Designing a minibinder against a phage tail assembly protein

Our target is a phage tail assembly protein from Gammaproteobacteria, or possibly one domain of it. The site we are looking at combines helical surface with neighboring loops.

Here is the target: MTWKPEPLTLQWPVTTEAGETLTVLELRAFNVDEHRAALARAGDDEDARFEQLAVLATGHPLEVIEELKRPDYVTLSKRLSEYVNMPASFFSGKKPENLDDAPLLVPIKVMGRLVERLALEVPTMKATKVMVKMKTDHDRTDFISAHCTGIAPQEITRLSIPDWTQLQVRLSDFLNKPAAFFQSATSK

And here is the starting minibinder, 67 residues long: SKVDVSKYSDKEIEKMMREIAEEFIKEAKEKKMPNQQAYSELEDIMTEKFNLDNLHEKMKNIFLELI

Folding the sequences together gives this model.
């Protein structure tokens, strides 16, 4: 059973381009690649950024999103903001027993195989030095994510945003916290 | 160490959780900690402190009120 965001029941139904009346918006668990592409299409405008994510998540065109009554639009905006900013445990309601070998909220395909959990290796200082020489934030995060998971950079960006966010939090701990932070490894 | 939840009412537990969360979130905001990091660290604090079946539900609601 693959997790996806809770459907949004509309207080005020909206009509699609095909003349269908929508009472519920189904939401997809889009991945890092899709998120980045949507933001690149939107640019820096906050409303455009939200609307591209809404199109991505709902599968409905912008015209449908623009016809939402304002309070339903605001609810959708808050749901998508949570989706793109919160880690997997926020949505599952469960802290994994071992964050360094944790089940994915949304399994991904890597090299034709289904990956249902991530096993992490702590990066060396040598790997960290390679990372910091990279020119863009995406190159740095993708490199260190791939290094620590053993999944190629172009594959690891297939993670859903909540799974990616949970990974990024743990990698930030590896890069910034002293060894004593990890002394309770089974609880962290 | 863990709170003995059997000694307290649900309201008393929620008050304890809220006080812990308020102190932590105040500190996290002062440090400009990203919300995803703040949520993860609060989760660690709460699971160390409380053994509750509905821990994540209560914690999530409190977190959303405070950020």
């Amino acid at each position: 059973m693959t997790w996806k965001p809770e459907p949004l029941t509309l207080q005020w139904p909206v009509t699609t381009e095909a003349g269908e009346t929508l009472t519920v918006l189904e939401l997809r668990a889009f991945n890092v690649d899709e998120h980045r592409a949507a933001l690149a299409r939107a640019g820096d405008d906050e409303d455009a950024r939200f609307e591209q994510l809404a199109v991505l998540a709902t599968g409905h065109p912008l015209e449908v999103i623009e016809e939402l009554k304002r309070p339903d639009y605001v609810t959708l905006s808050k749901r998508l903001s949570e989706y793109v900013n919160m880690p997997a445990s926020f949505f599952s309601g469960k802290k994994p027993e071992n964050l360094d070998d944790a089940p994915l909220l949304v399994p991904i395909k890597v090299m034709g195989r289904l990956v249902e959990r991530l096993a992490l290796e702590v990066p060396t200082m040598k790997a960290t030095k390679v990372m910091v020489k990279m020119k863009t934030d995406h190159d740095r995060t993708d490199f260190i994510s791939a290094h620590c998971t053993g999944i190629a950079p172009q594959e690891i960006t297939r993670l859903s945003i909540p799974d990616w966010t949970q990974l990024q939090v743990r990698l930030s701990d590896f890069l910034n916290k002293p060894a004593a932070f990890f002394q309770s490894a089974t609880s962290k | 160490s863990k709170v003995d939840v059997s000694k307290y009412s649900d309201k008393e537990i929620e008050k304890m959780m809220r006080e812990i969360a308020e102190e932590f979130i105040k500190e996290a905001k002062e440090k400009k900690m990203p919300n995803q990091q703040a949520y993860s660290e609060l989760e660690d604090i709460m699971t160390e402190k409380f053994n509750l079946d509905n821990l994540h539900e209560k914690m999530k609601n409190i977190f959303l009120e405070l950020i």

On one side of the site, the target offers nonpolar Met86, Pro87 and Phe90, followed by a loop carrying Gly93, Lys94 and Lys95. On the other lie Thr165, Val169, Asp173 and Lys177. The binder's helix 2 reaches both sides, while its helix 3 meets the first.

All the structures here are predictions, and every outcome is computed from them, with nothing measured. Each step makes a substitution in the best design so far, which we call the parent.

Step 1. We begin with E43L, in helix 2, which is predicted to be severely damaging. The binder's Glu43 hydrogen bonds to target Ser89 and rests against Lys95. With leucine, the calculation finds no reliable placement for the binder. Leucine cannot make that hydrogen bond, and it probably suits the neighborhood of a lysine less well than an acid does.

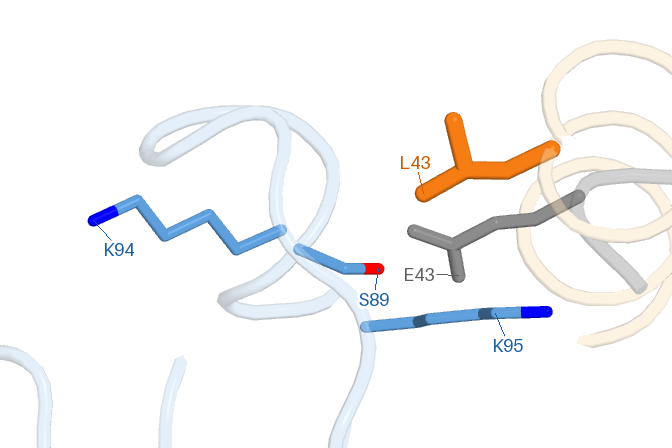
E43L is shown with the old side chain in gray, the new one in orange, and target Ser89, Lys94 and Lys95 in blue. Throughout, dashed lines are the polar contacts of just the one model drawn; the text goes by what most predictions agree on, which may be fewer bonds.

Step 2. E48Q, also in helix 2, is predicted to be tolerated, with essentially no change. Neither glutamate nor glutamine keeps a consistent contact with the target, which may be why removing the charge matters so little. We keep the starting design.

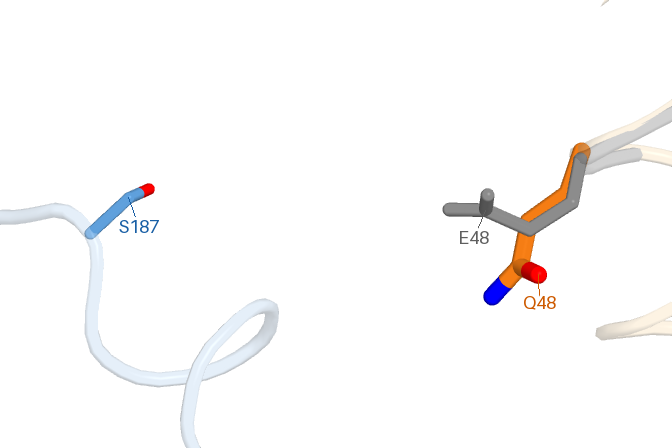
E48Q is shown with target Ser187.

Step 3. Q36R, in helix 2, is expected to enhance affinity. Glutamine lies against target Thr165 and Val169, and arginine does the same, so the contacts alone do not explain the gain. Perhaps the longer side chain covers that surface better. We carry Arg36 forward in the new parent.

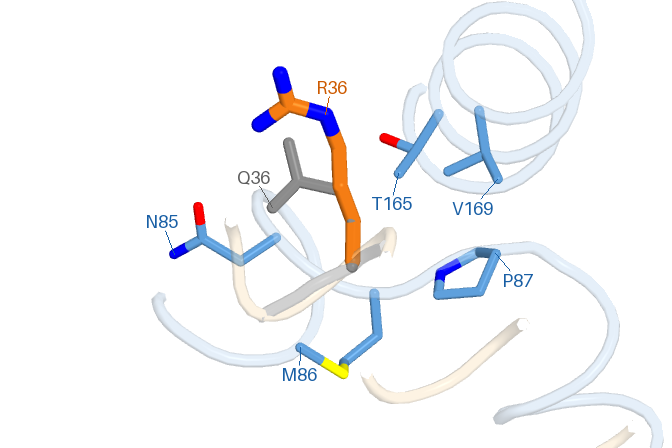
Q36R appears with target residues including Met86, Thr165 and Val169.

Step 4. The calculation strongly disfavors Y39R, in helix 2. The parent's Tyr39 sits against target Pro87 and Phe90, whereas the arginine variant cannot be docked with any certainty. The likely problem is that a charged group replaces an aromatic ring on a nonpolar patch.

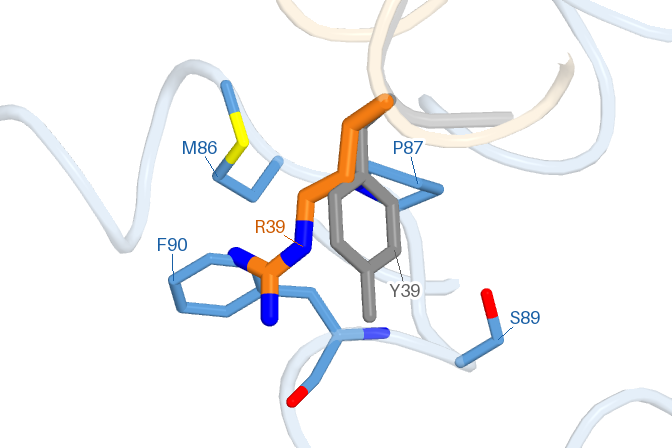
Y39R is overlaid on the parent's pose beside target Met86, Pro87, Ser89 and Phe90.

Step 5. Turning to helix 3, H56S is expected to reduce affinity. The binder's His56 hydrogen bonds to the backbone of target Gly93 and leans on both Gly93 and Lys94. Serine preserves the Gly93 interactions but loses Lys94, suggesting that coverage of this loop matters beyond the hydrogen bond.

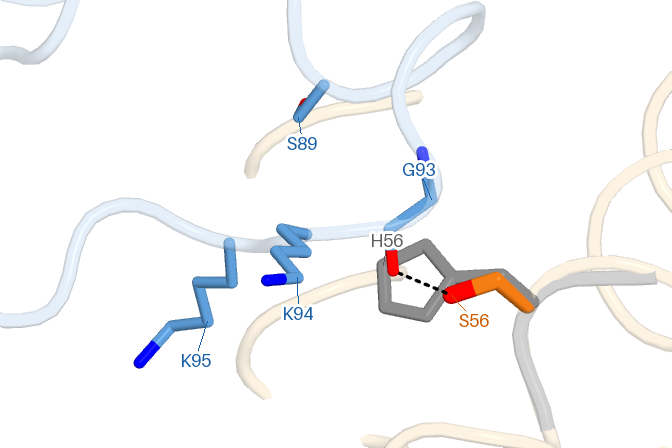
H56S is drawn with target Ser89, Gly93, Lys94 and Lys95.

Step 6. Back in helix 2, Y39S is predicted to be highly damaging. Serine trades the ring's packing against target Pro87 and Phe90 for a hydrogen bond to the Asn85 backbone, and the binder shifts. Its Asn35, Ser40 and Glu43 now touch target Asn85, Val169 and Phe90, respectively. Meanwhile its Arg36 leaves Val169, its Gln37 loses a hydrogen bond to Asp173, and its Glu41 moves away from that acid. I read this as a sign that the ring holds the helix in register.

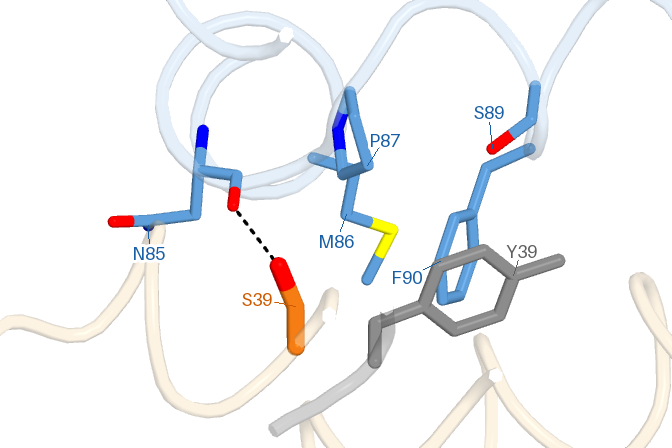
Y39S appears among target Asn85, Met86, Pro87, Ser89 and Phe90.

Step 7. Q37H, in helix 2, is disfavored by the calculation. Glutamine's hydrogen bond to target Asp173 gives way to histidine packing against Val169. The binder's Glu41 escapes the like charge of Asp173 but loses its salt bridge to target Lys177, and binder Thr47 parts from Lys95. The new packing apparently does not repay those losses.

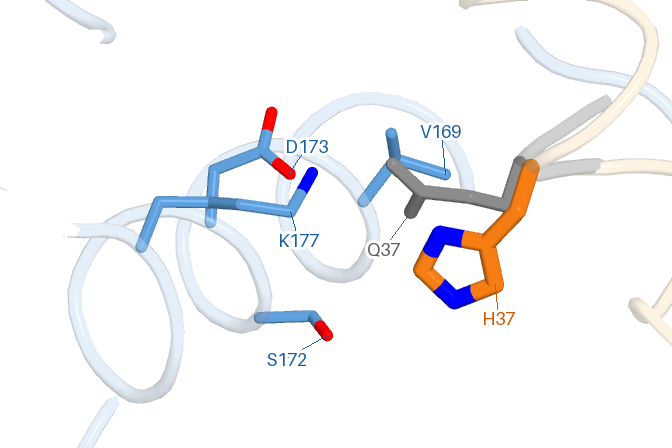
Q37H is shown with target Val169, Ser172, Asp173 and Lys177.

Step 8. With H56K, in helix 3, the expected effect is reduced affinity. Lysine still touches target Gly93 and bonds to its backbone, but the Lys94 contact goes, as does binder Thr47's contact with Lys95. Length alone seems no substitute for a ring, and a positive charge may also be unwelcome beside the loop's lysines.

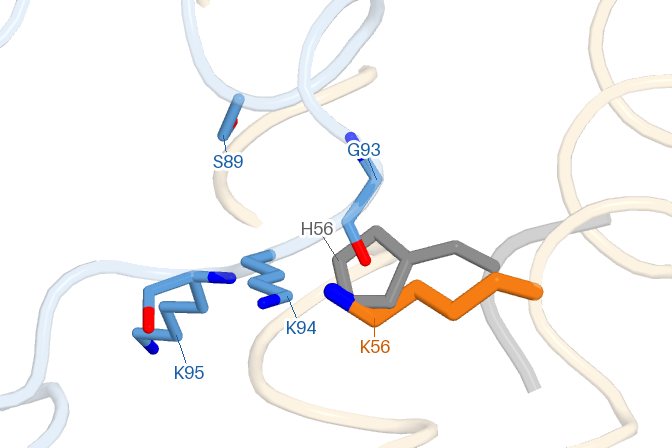
H56K appears beside target Ser89, Gly93, Lys94 and Lys95.

Step 9. Q37S, in helix 2, is predicted to be damaging. Serine loses the hydrogen bond to target Asp173 and only grazes Val169. Again, binder Glu41 separates from Asp173 and Lys177, and binder Thr47 from Lys95. Being polar is probably not enough here without glutamine's reach.

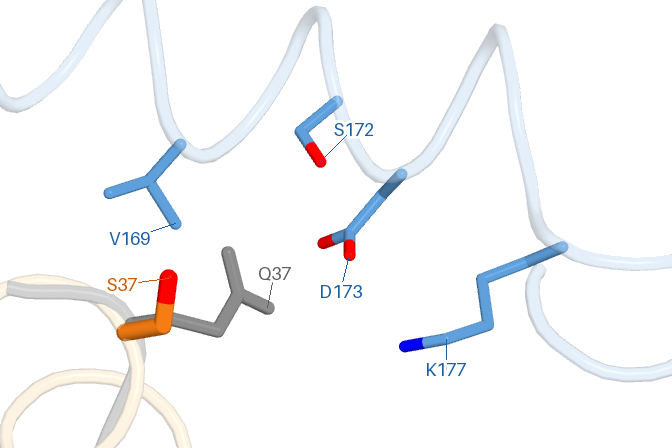
Q37S is drawn with target Val169, Ser172, Asp173 and Lys177.

Step 10. The calculation favors H56Y, in helix 3. Like histidine, tyrosine covers target Gly93 and Lys94, but its hydrogen bond goes to the backbone of Lys95 instead of Gly93. The gain comes even though binder Thr47 loses touch with Lys95. A larger ring with a polar tip plausibly fits this loop better. Tyr56 joins Arg36 in the parent.

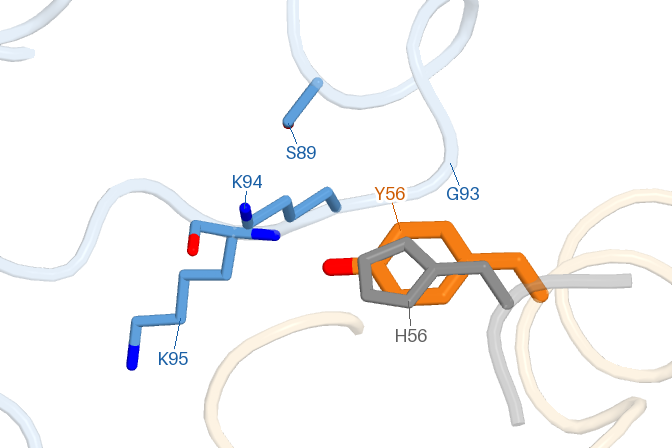
H56Y is shown beside target Ser89, Gly93, Lys94 and Lys95.

Step 11. S40Y, in helix 2, is expected to reduce affinity sharply. The binder's Ser40 only brushes target Val169, while tyrosine contacts Leu99, Val169 and Asp173 and hydrogen bonds to that aspartate. But notice that binder Gln37 loses its own bond to Asp173. The bulky ring may be displacing a better interaction, so added contacts need not mean a better design.

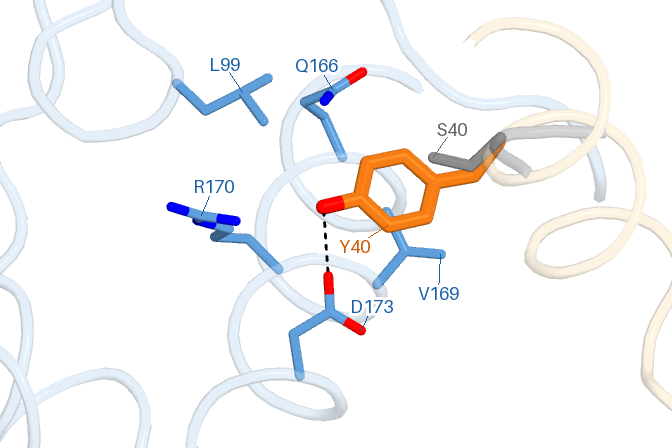
S40Y appears with target residues including Leu99, Val169 and Asp173.

Step 12. Q37S, now in the parent carrying Tyr56, is disfavored. Serine again gives up the bond to target Asp173 for a faint touch on Val169. This time binder Glu41 moves away from Asp173 without losing its salt bridge, which points more directly to the missing hydrogen bond as the cost.

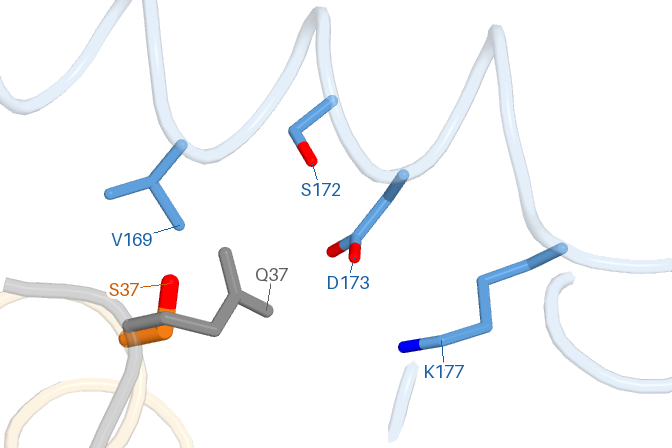
Q37S is seen with target Val169, Ser172, Asp173 and Lys177.

Step 13. In helix 3, K60I is predicted to be very damaging. The binder's Lys60 lies against target Phe90 and hydrogen bonds to its backbone; isoleucine keeps only the packing. Binder Tyr56 gains packing against Lys95, but binder Gln37 loses its bond to Asp173. Lysine's amino group may therefore help position the wider interface.

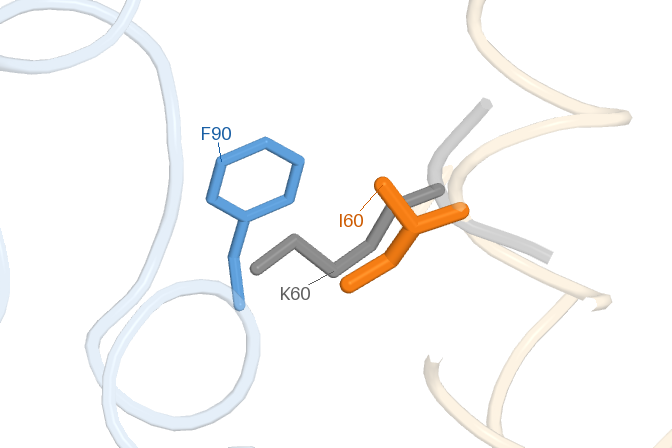
K60I is shown with target Phe90.

Step 14. L64I, further along helix 3, is expected to reduce affinity. Leucine touches target Glu82 and Phe90, while isoleucine reaches only Phe90. The two are the same size, so shape is the likely cause: isoleucine branches closer to the backbone.

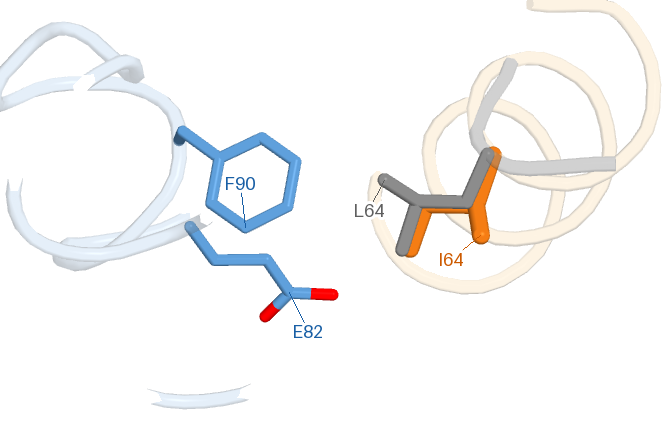
L64I appears with target Glu82 and Phe90.

Step 15. Y39E, in helix 2, is heavily disfavored by the calculation. In this parent, Tyr39 covers target Met86, Pro87 and Phe90, and with glutamate no convincing bound arrangement emerges. Since positive, negative and small polar replacements all fare badly, losing the ring is the simplest shared explanation.

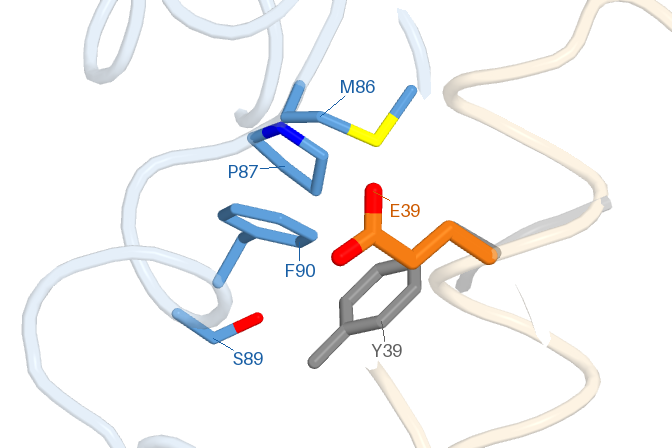
Y39E is overlaid on the parent's pose beside target Met86, Pro87, Ser89 and Phe90.

Step 16. For K60E, in helix 3, the prediction is greatly reduced affinity. Glutamate touches target Met86 and Phe90 but cannot donate lysine's hydrogen bond to the Phe90 backbone, and the binder moves. Its Asn35 now packs against and bonds to target Asn85, and its Glu43 forms a salt bridge with Lys95. In exchange, binder Arg36 loses Val169, Gln37 loses Asp173 and Tyr39 loses Phe90. As with isoleucine, the missing backbone bond is a plausible cause.

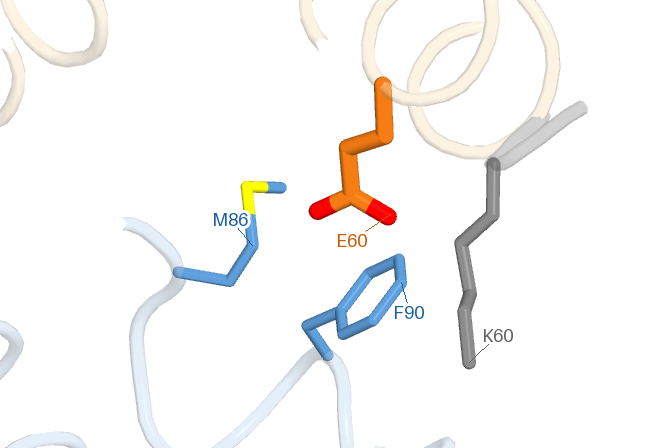
K60E is drawn with target Met86 and Phe90.

The best design overall is therefore Q36R/H56Y, from step 10. The calculation favors it strongly over the start, and its interface is predicted with confidence.

Here is its sequence: SKVDVSKYSDKEIEKMMREIAEEFIKEAKEKKMPNRQAYSELEDIMTEKFNLDNLYEKMKNIFLELI

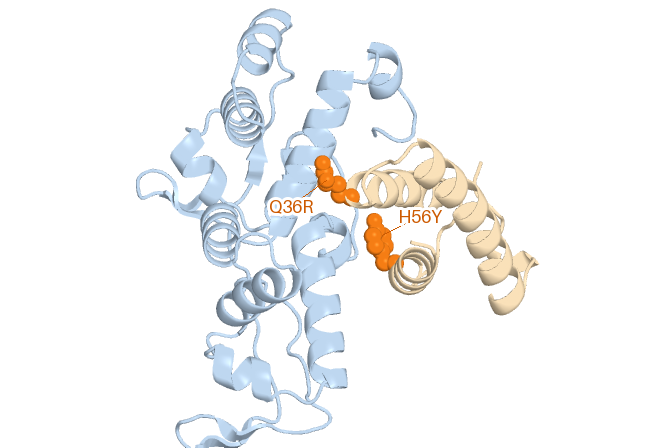
The whole final complex shows the target in pale blue and the binder in pale orange, with the Q36R/H56Y side chains as orange spheres.

So what does this target want from a binder? On helix 2, the predictions favor aromatic Tyr39 over target Met86, Pro87 and Phe90, flanked by polar side chains that reach their partners: Gln37 for target Asp173 and Glu43 for target Ser89. They prefer arginine to glutamine at binder position 36, against Thr165 and Val169. Binder Glu41 and Asp44 add salt bridges to Lys177 and Lys95, although neither is tested by substitution.

On helix 3, they favor a hydrogen bonding ring at position 56, with tyrosine the best of those tried, along the target loop from Gly93 to Lys95. They also favor Lys60 as a donor to the target's Phe90 backbone, and Leu64 spanning Glu82 and Phe90. Binder Phe63, also untested, rests on Met86.

The predictions argue against charged or small residues at binder position 39, histidine or serine at 37, serine or lysine at 56, and a bulky ring at 40. They also disfavor leucine at 43, isoleucine at 60 or 64, and an acid at 60. In this series, the favored substitutions are those that keep a position's existing packing partners while offering them a larger side chain.